# Reshaping a minibinder against a NifU N-terminal domain

The surface covered by this binder combined two cysteine-bearing loops, hydrophobic side chains on neighboring helices and a positively charged arginine. It belonged to the NIF system FeS cluster assembly NifU N-terminal domain-containing protein from Bacteria candidate phyla. All structures and binding outcomes described here were computed rather than measured.

Target sequence: MSIYQEIILDHYKHPKNFGEIDKPSKSSRAINTVCGDKIFLTAEIKDNKLINIKFSGTGCAIAVASASLLTENIKGMTVADLRKLDQSFILKLLHIELTPNRLKCALLPLEALHKLTT

Starting 90-residue minibinder: DAREVAFEALRAVYDVIDLGLIGNPYLFEEFLRKMDSLIERLEREARRAGLDPRFVDRVKESFRRVVRSPSRAALERLAEDLQEVIEALQ

Predicted structure:
Amino acid sequence: MSIYQEIILDHYKHPKNFGEIDKPSKSSRAINTVCGDKIFLTAEIKDNKLINIKFSGTGCAIAVASASLLTENIKGMTVADLRKLDQSFILKLLHIELTPNRLKCALLPLEALHKLTT
Amino acid sequence: DAREVAFEALRAVYDVIDLGLIGNPYLFEEFLRKMDSLIERLEREARRAGLDPRFVDRVKESFRRVVRSPSRAALERLAEDLQEVIEALQ
Repeated sequence: MSIYQEIILDHYKHPKNFGEIDKPSKSSRAINTVCGDKIFLTAEIKDNKLINIKFSGTGCAIAVASASLLTENIKGMTVADLRKLDQSFILKLLHIELTPNRLKCALLPLEALHKLTT
Repeated sequence: DAREVAFEALRAVYDVIDLGLIGNPYLFEEFLRKMDSLIERLEREARRAGLDPRFVDRVKESFRRVVRSPSRAALERLAEDLQEVIEALQ
């Protein structure tokens, strides 16, 4: 098992920013109906900047680790910069190769983030 | 319900594939125990939902092949059979 796969497993077992923000300024959800994964985001946005963010839901290890890594690496960004994040950002956080179907699970948190910023 | 159990099983199979867990004896044995329990629950819930038992019978056969001769191909077959159960339960 590679070090990147071990990092993913650790983020799955011990996710960063797991939970929900009480009275968030923004919230969103994304669902993958093929594999049943669900990611919920709650965020505090002030003066067009992401002050805090948490995620909850259920999902495979890839989806949960993606959410954990994403939310840990985007605090303090502006809404405009958050909108610019794309799949290359997620793939750099995960450092593993995925088939197109599995990539959809990895991108679910990014989908929820884009909904949050619109 | 039966669909939720099948999704849980499918996620477990994909975690083994995505993370290469065949190569980790401890985590793979944990997966085998988890899958055995999930398939038992799936059979009960699918029968309660009126699903043709041949769908779960295929899942059980695919799982036996994973136990006997672990491989990515065997796991992918098991995932396909689980997806067929999910589709049949719509």

The binder's first helix lay across this surface. Its Phe7 rested on target Cys35 and Gly36, Arg11 on target Gly59 and Cys60, and Leu19 on target Gln5 and Ile8. Binder Asp15 hydrogen-bonded to the backbone of target Ala61, while binder Tyr14 and Asp18 both met target Arg102. Each candidate was built from, and compared with, the best design so far, called the template.

## Candidate 1

Gly20 to Ser and Lys60 to Arg improved predicted affinity. In the loop after the binder's first helix, serine only grazed target Gln5, as glycine had. Position 60, in the third helix, made no lasting target contact with either side chain. The contacts did not explain the gain, but both substitutions entered the template.

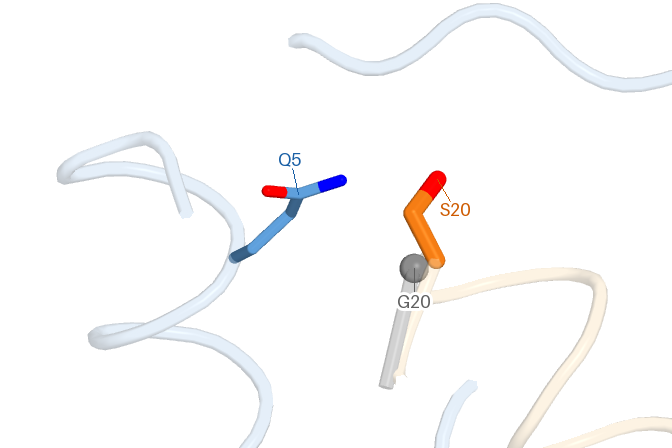
Gly20 to Ser beside target Gln5, with the old residue gray, the new one orange and the target blue. In every panel, a dashed line is a polar contact in that particular model; the description keeps to bonds found in a majority of the models.

## Candidate 2

Relative to the template, Tyr14 to Met and Asp18 to Ile made a far poorer predicted binder. Tyrosine had leaned on target Arg102, while aspartate formed a salt bridge with it and touched target Ile62 and Leu98. The candidate could not be placed reliably. Removing both an aromatic ring and a negative charge plausibly left the arginine without suitable partners.

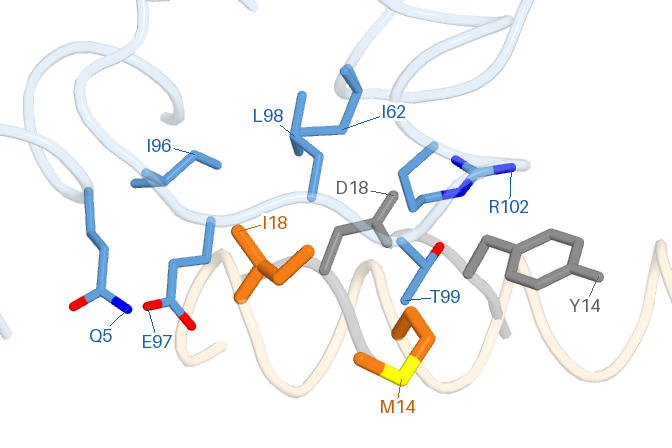
Tyr14 to Met and Asp18 to Ile near target Ile62, Leu98 and Arg102.

## Candidate 3

For Tyr14 to Glu and Leu21 to Tyr, binding was expected to fall sharply. No dependable bound structure emerged. Glutamate offered an opposite charge to target Arg102 but lacked tyrosine's flat packing surface. The loop substitution, where leucine had only brushed target Met1, could also have been responsible.

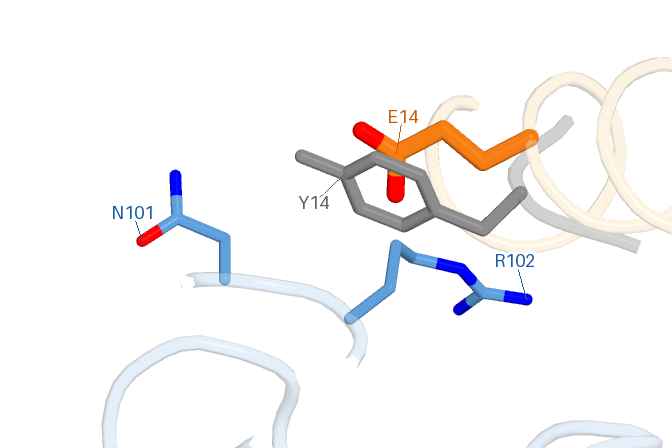
Tyr14 to Glu beside target Asn101 and Arg102.

## Candidate 4

Arg11 to His and Tyr14 to Asn made binding weaker in the prediction. Histidine kept arginine's contacts with target Gly59 and Cys60, adding hydrogen bonds to target Asp37 and the Cys35 backbone. Asparagine still lay against target Arg102. New hydrogen bonds must repay the cost of displacing water, and these may not have compensated for shortening two side chains.

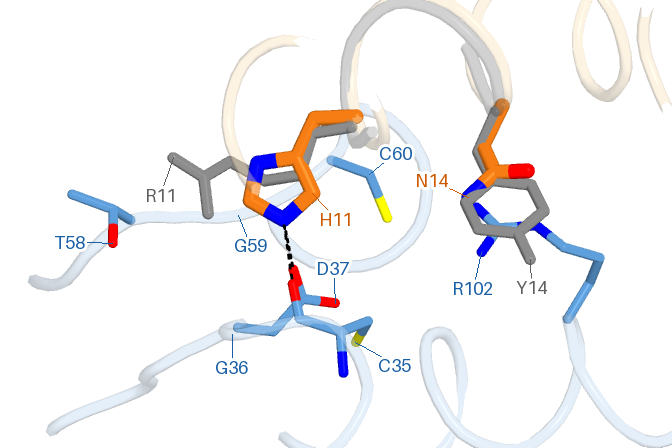
Arg11 to His and Tyr14 to Asn with target Cys35, Asp37, Cys60 and Arg102.

## Candidate 5

With Phe7 to His and Asp15 to Ala, predicted affinity worsened greatly. The binder's placement became uncertain. Histidine was more polar than the ring that had covered target Cys35 and Gly36, and alanine's side chain could not hydrogen-bond to the backbone of target Ala61. Either change could have loosened the helix's hold.

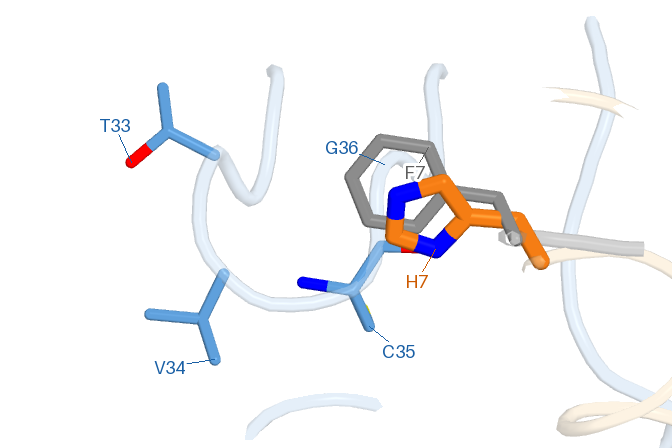
Phe7 to His near target Val34, Cys35 and Gly36.

## Candidate 6

Compared with the template, Leu10 to Lys and Tyr14 to Phe gave a poorer modelled binder. Leucine, in the first helix, had skimmed target Val34 and Cys35; lysine hydrogen-bonded to that valine's backbone. Phenylalanine stayed against target Arg102, and binder Ser20 gained a hydrogen bond to target Gln5. Partly burying lysine's charge or losing tyrosine's hydroxyl may have outweighed these additions.

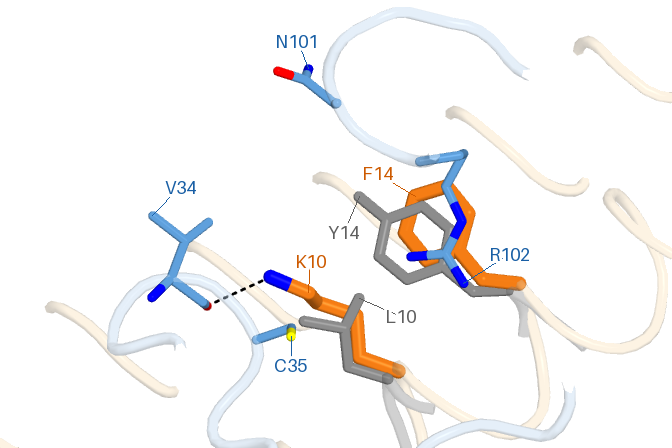
Leu10 to Lys and Tyr14 to Phe with target Val34, Cys35, Asn101 and Arg102.

## Candidate 7

For Phe28 to Tyr and Phe63 to Tyr, binding was expected to rise. Neither position, in the second and third helices respectively, touched the target consistently before or after. Hydrogen bonds appeared elsewhere, from binder Tyr14 to target Asn101, and from binder Ser20 and the Asp18 backbone to target Gln5. The added hydroxyls may have acted indirectly by adjusting how the binder's helices sat. Both substitutions were carried forward.

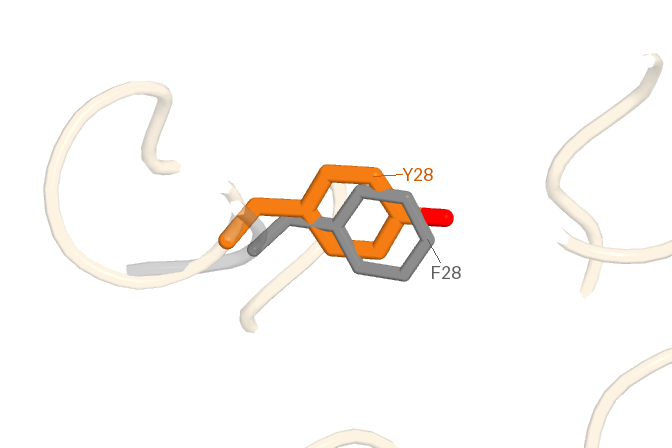
Phe28 to Tyr, with no target residue close enough to draw.

## Candidate 8

On this prediction, Asp15 to Asn and Pro53 to Arg made binding stronger. Asparagine preserved aspartate's packing and backbone hydrogen bond with target Ala61 and added a hydrogen bond to target Tyr12. An amide can both donate and accept, which may have suited this site. Position 53, in the third helix, stayed off the interface, though an indirect contribution remained possible. This candidate became the template.

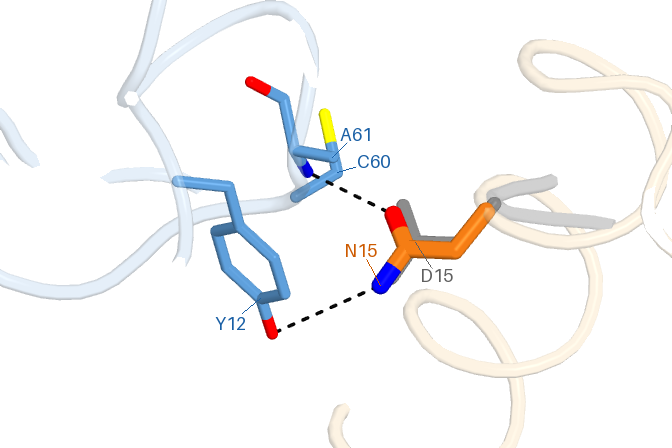
Asp15 to Asn among target Tyr12, Cys60 and Ala61.

## Candidate 9

Phe7 to Leu and Tyr14 to Gln severely worsened computed affinity. Leucine still covered target Cys35 and Gly36. Glutamine stayed against target Arg102 and hydrogen-bonded to it, but lost the bond to target Asn101. With similar neighbors retained, the loss of one or both broad aromatic faces was a plausible cause.

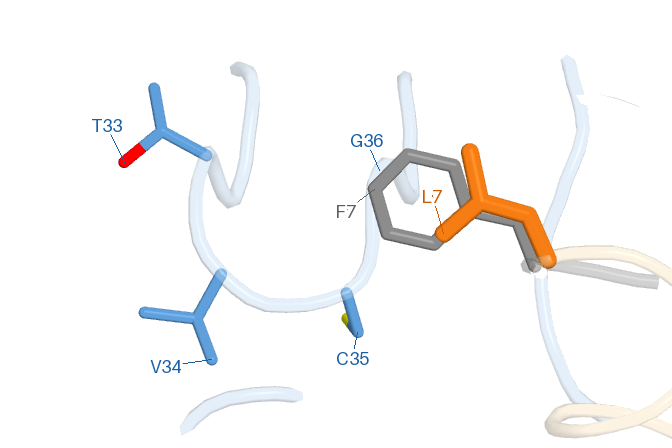
Phe7 to Leu beside target Cys35 and Gly36.

## Candidate 10

Against the template, Tyr14 to Thr and Leu19 to Ile produced a much poorer predicted binder. Threonine lost the bond to target Asn101 and scarcely reached target Cys60 and Arg102. Isoleucine kept leucine's contacts with target Ile8 and Leu9 but not Gln5. Both replacements also branch close to the backbone, which tends to destabilize helices.

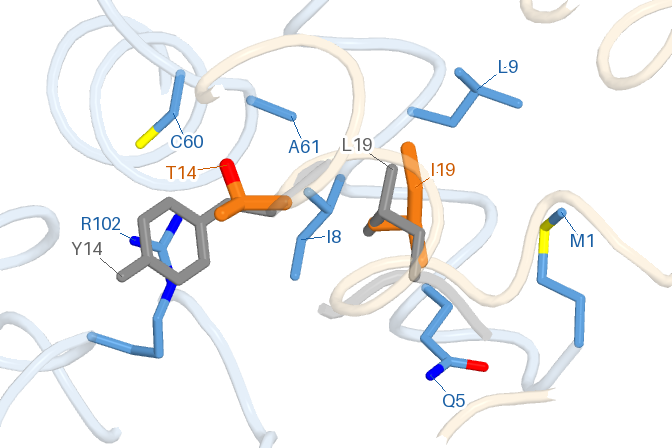
Tyr14 to Thr and Leu19 to Ile with target Gln5, Ile8, Leu9 and Arg102.

## Candidate 11

With Tyr14 to Met and Asn15 to Trp, binding was expected to drop steeply. No reliable complex was obtained. The original side chains had hydrogen-bonded to target Asn101, Tyr12 and Ala61. Methionine was poorly equipped for that role, and tryptophan was probably too bulky so near the target backbone.

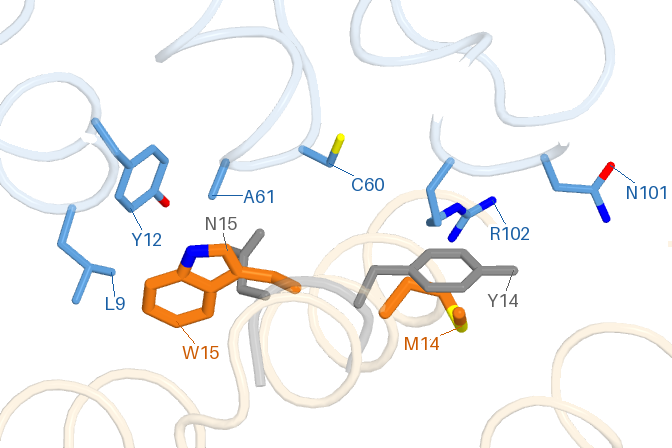
Tyr14 to Met and Asn15 to Trp near target Tyr12, Ala61, Asn101 and Arg102.

## Candidate 12

Arg11 to His and Ser20 to Ile weakened modelled binding. Histidine again added hydrogen bonds to target Cys35 and Asp37, but nonpolar isoleucine lost serine's bond to target Gln5. The bonds from binder Tyr14 to target Asn101 and from the binder's Asp18 backbone to target Gln5 also vanished, suggesting a disturbance beyond the substituted positions.

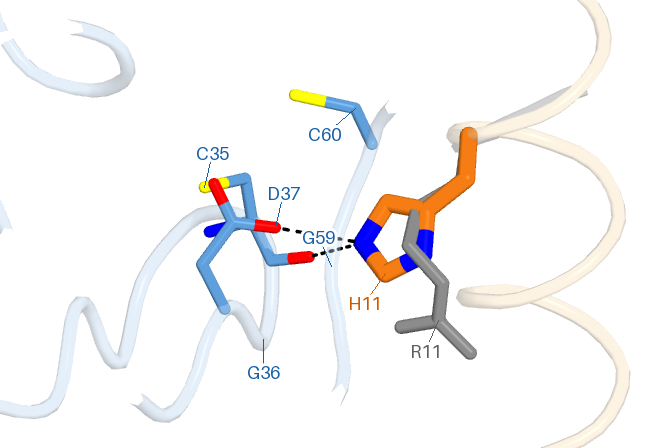
Arg11 to His beside target Cys35, Asp37, Gly59 and Cys60.

## Candidate 13

After Phe7 to Arg and Arg11 to His, predicted affinity worsened. Arginine at position 7 touched target Gly36 but lost Cys35, while histidine repeated its earlier contacts. Every candidate carrying His11 had fallen behind, which cast suspicion on it, although it was never tested alone.

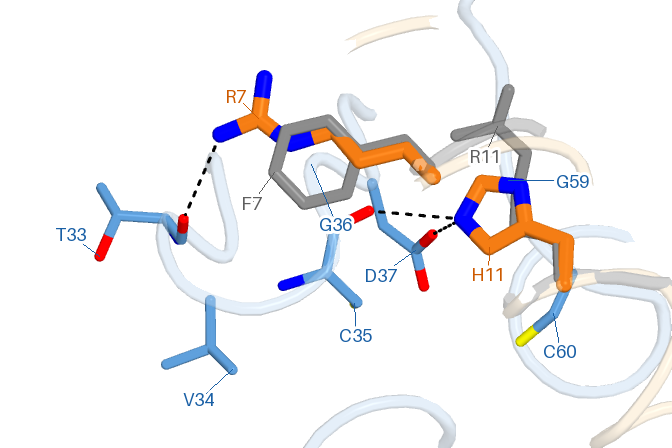
Phe7 to Arg and Arg11 to His with target Cys35, Gly36, Asp37 and Cys60.

## Candidate 14

Relative to the template, Arg11 to Val and Asn15 to Phe yielded a far poorer computed binder. Its position on the target was unresolved. Valine may have been too short to reach target Gly59 and Cys60, and phenylalanine could not reproduce asparagine's hydrogen bonds to target Tyr12 and Ala61.

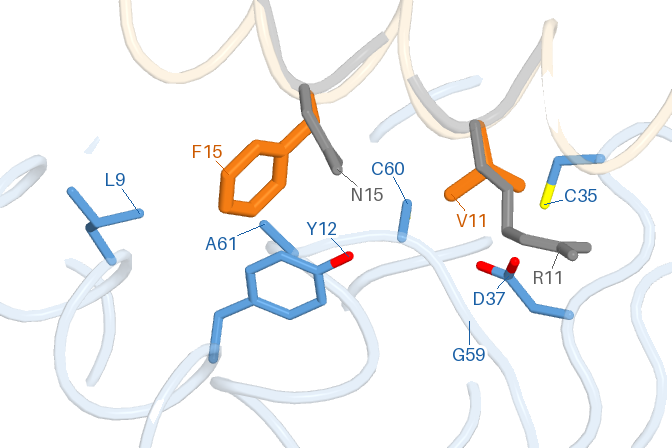
Arg11 to Val and Asn15 to Phe, laid onto the template's pose, near target Tyr12, Gly59, Cys60 and Ala61.

## Candidate 15

For Asp18 to Thr and Glu30 to Gln, expected binding fell a long way. Threonine retained the backbone hydrogen bond to target Gln5 and the contact with target Ile62, but lost the salt bridge to target Arg102. In the second helix, glutamine lost glutamate's salt bridge to target Lys13. Charge pairing therefore appeared important, though the two losses could not be separated.

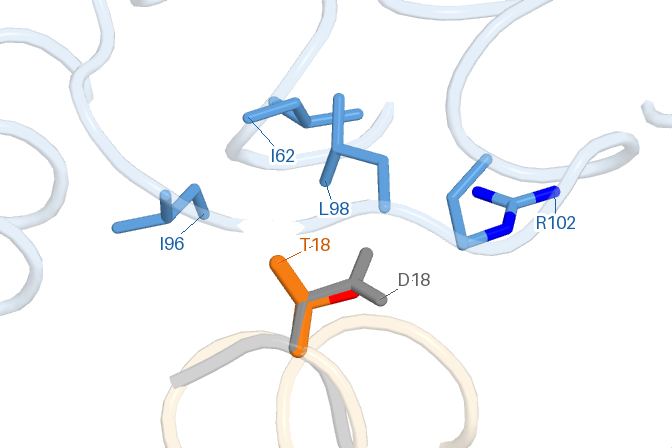
Asp18 to Thr near target Ile62, Leu98 and Arg102.

## Candidate 16

On this prediction, Phe7 to Tyr and Leu10 to Phe left binding about the same. Tyrosine stayed on target Cys35 and Gly36 and hydrogen-bonded to the backbone of target Thr33. Phenylalanine met target Val34 and Cys35 more fully than leucine had. Binder Tyr14, however, lost its bond to target Asn101, perhaps cancelling these gains. The template stayed unchanged.

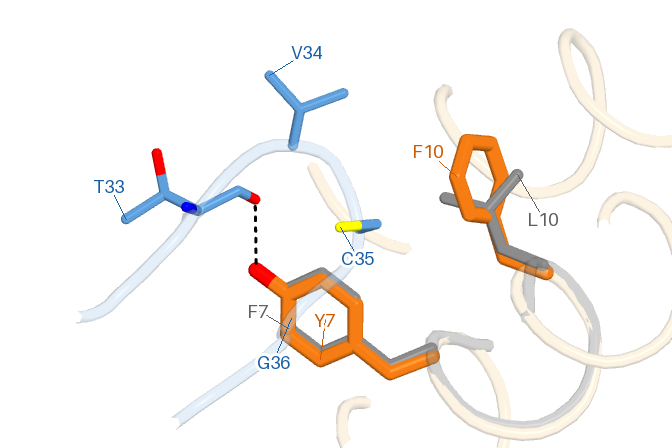
Phe7 to Tyr and Leu10 to Phe along target Thr33, Val34, Cys35 and Gly36.

## The resulting design

Candidate 8 was the overall best, with a confidently modelled interface and far better predicted binding than the start. It carried Asp15 to Asn, Gly20 to Ser, Phe28 to Tyr, Pro53 to Arg, Lys60 to Arg and Phe63 to Tyr.

Final sequence: DAREVAFEALRAVYNVIDLSLIGNPYLYEEFLRKMDSLIERLEREARRAGLDRRFVDRVRESYRRVVRSPSRAALERLAEDLQEVIEALQ

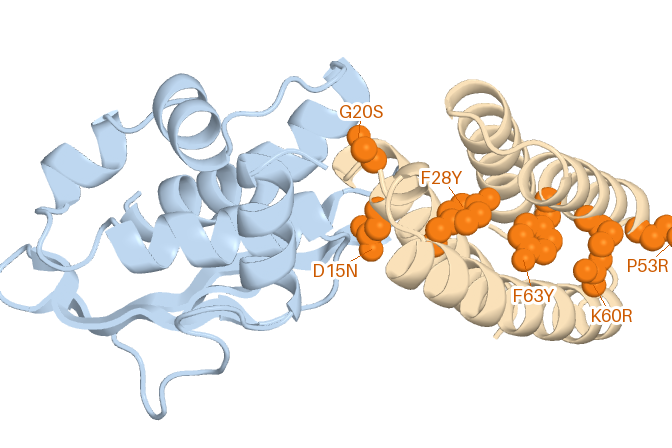
The final complex, with the target pale blue, the binder pale orange and side chains differing from the start as orange spheres.

## What this target wanted

Because substitutions came in pairs, preferences at single positions remained inferences. Along the binder's first helix, the predictions favored phenylalanine or tyrosine at 7 over target Cys35 and Gly36, arginine at 11 along target Gly59 and Cys60, and tyrosine at 14 against target Asn101 and Arg102. They also favored a compact amide at 15 for target Tyr12 and Ala61, and leucine at 19 on target Ile8 and Leu9. Serine at 20 beside target Gln5, and acids at 18 and 30 opposite target Arg102 and Lys13, completed the interface.

The predictions disfavored candidates that replaced binder Tyr14 or Arg11, put alanine or a large ring at 15, or removed both salt bridges. Extra hydrogen bonds often failed to raise predicted affinity, and the candidates that advanced had preserved the main contacts already present.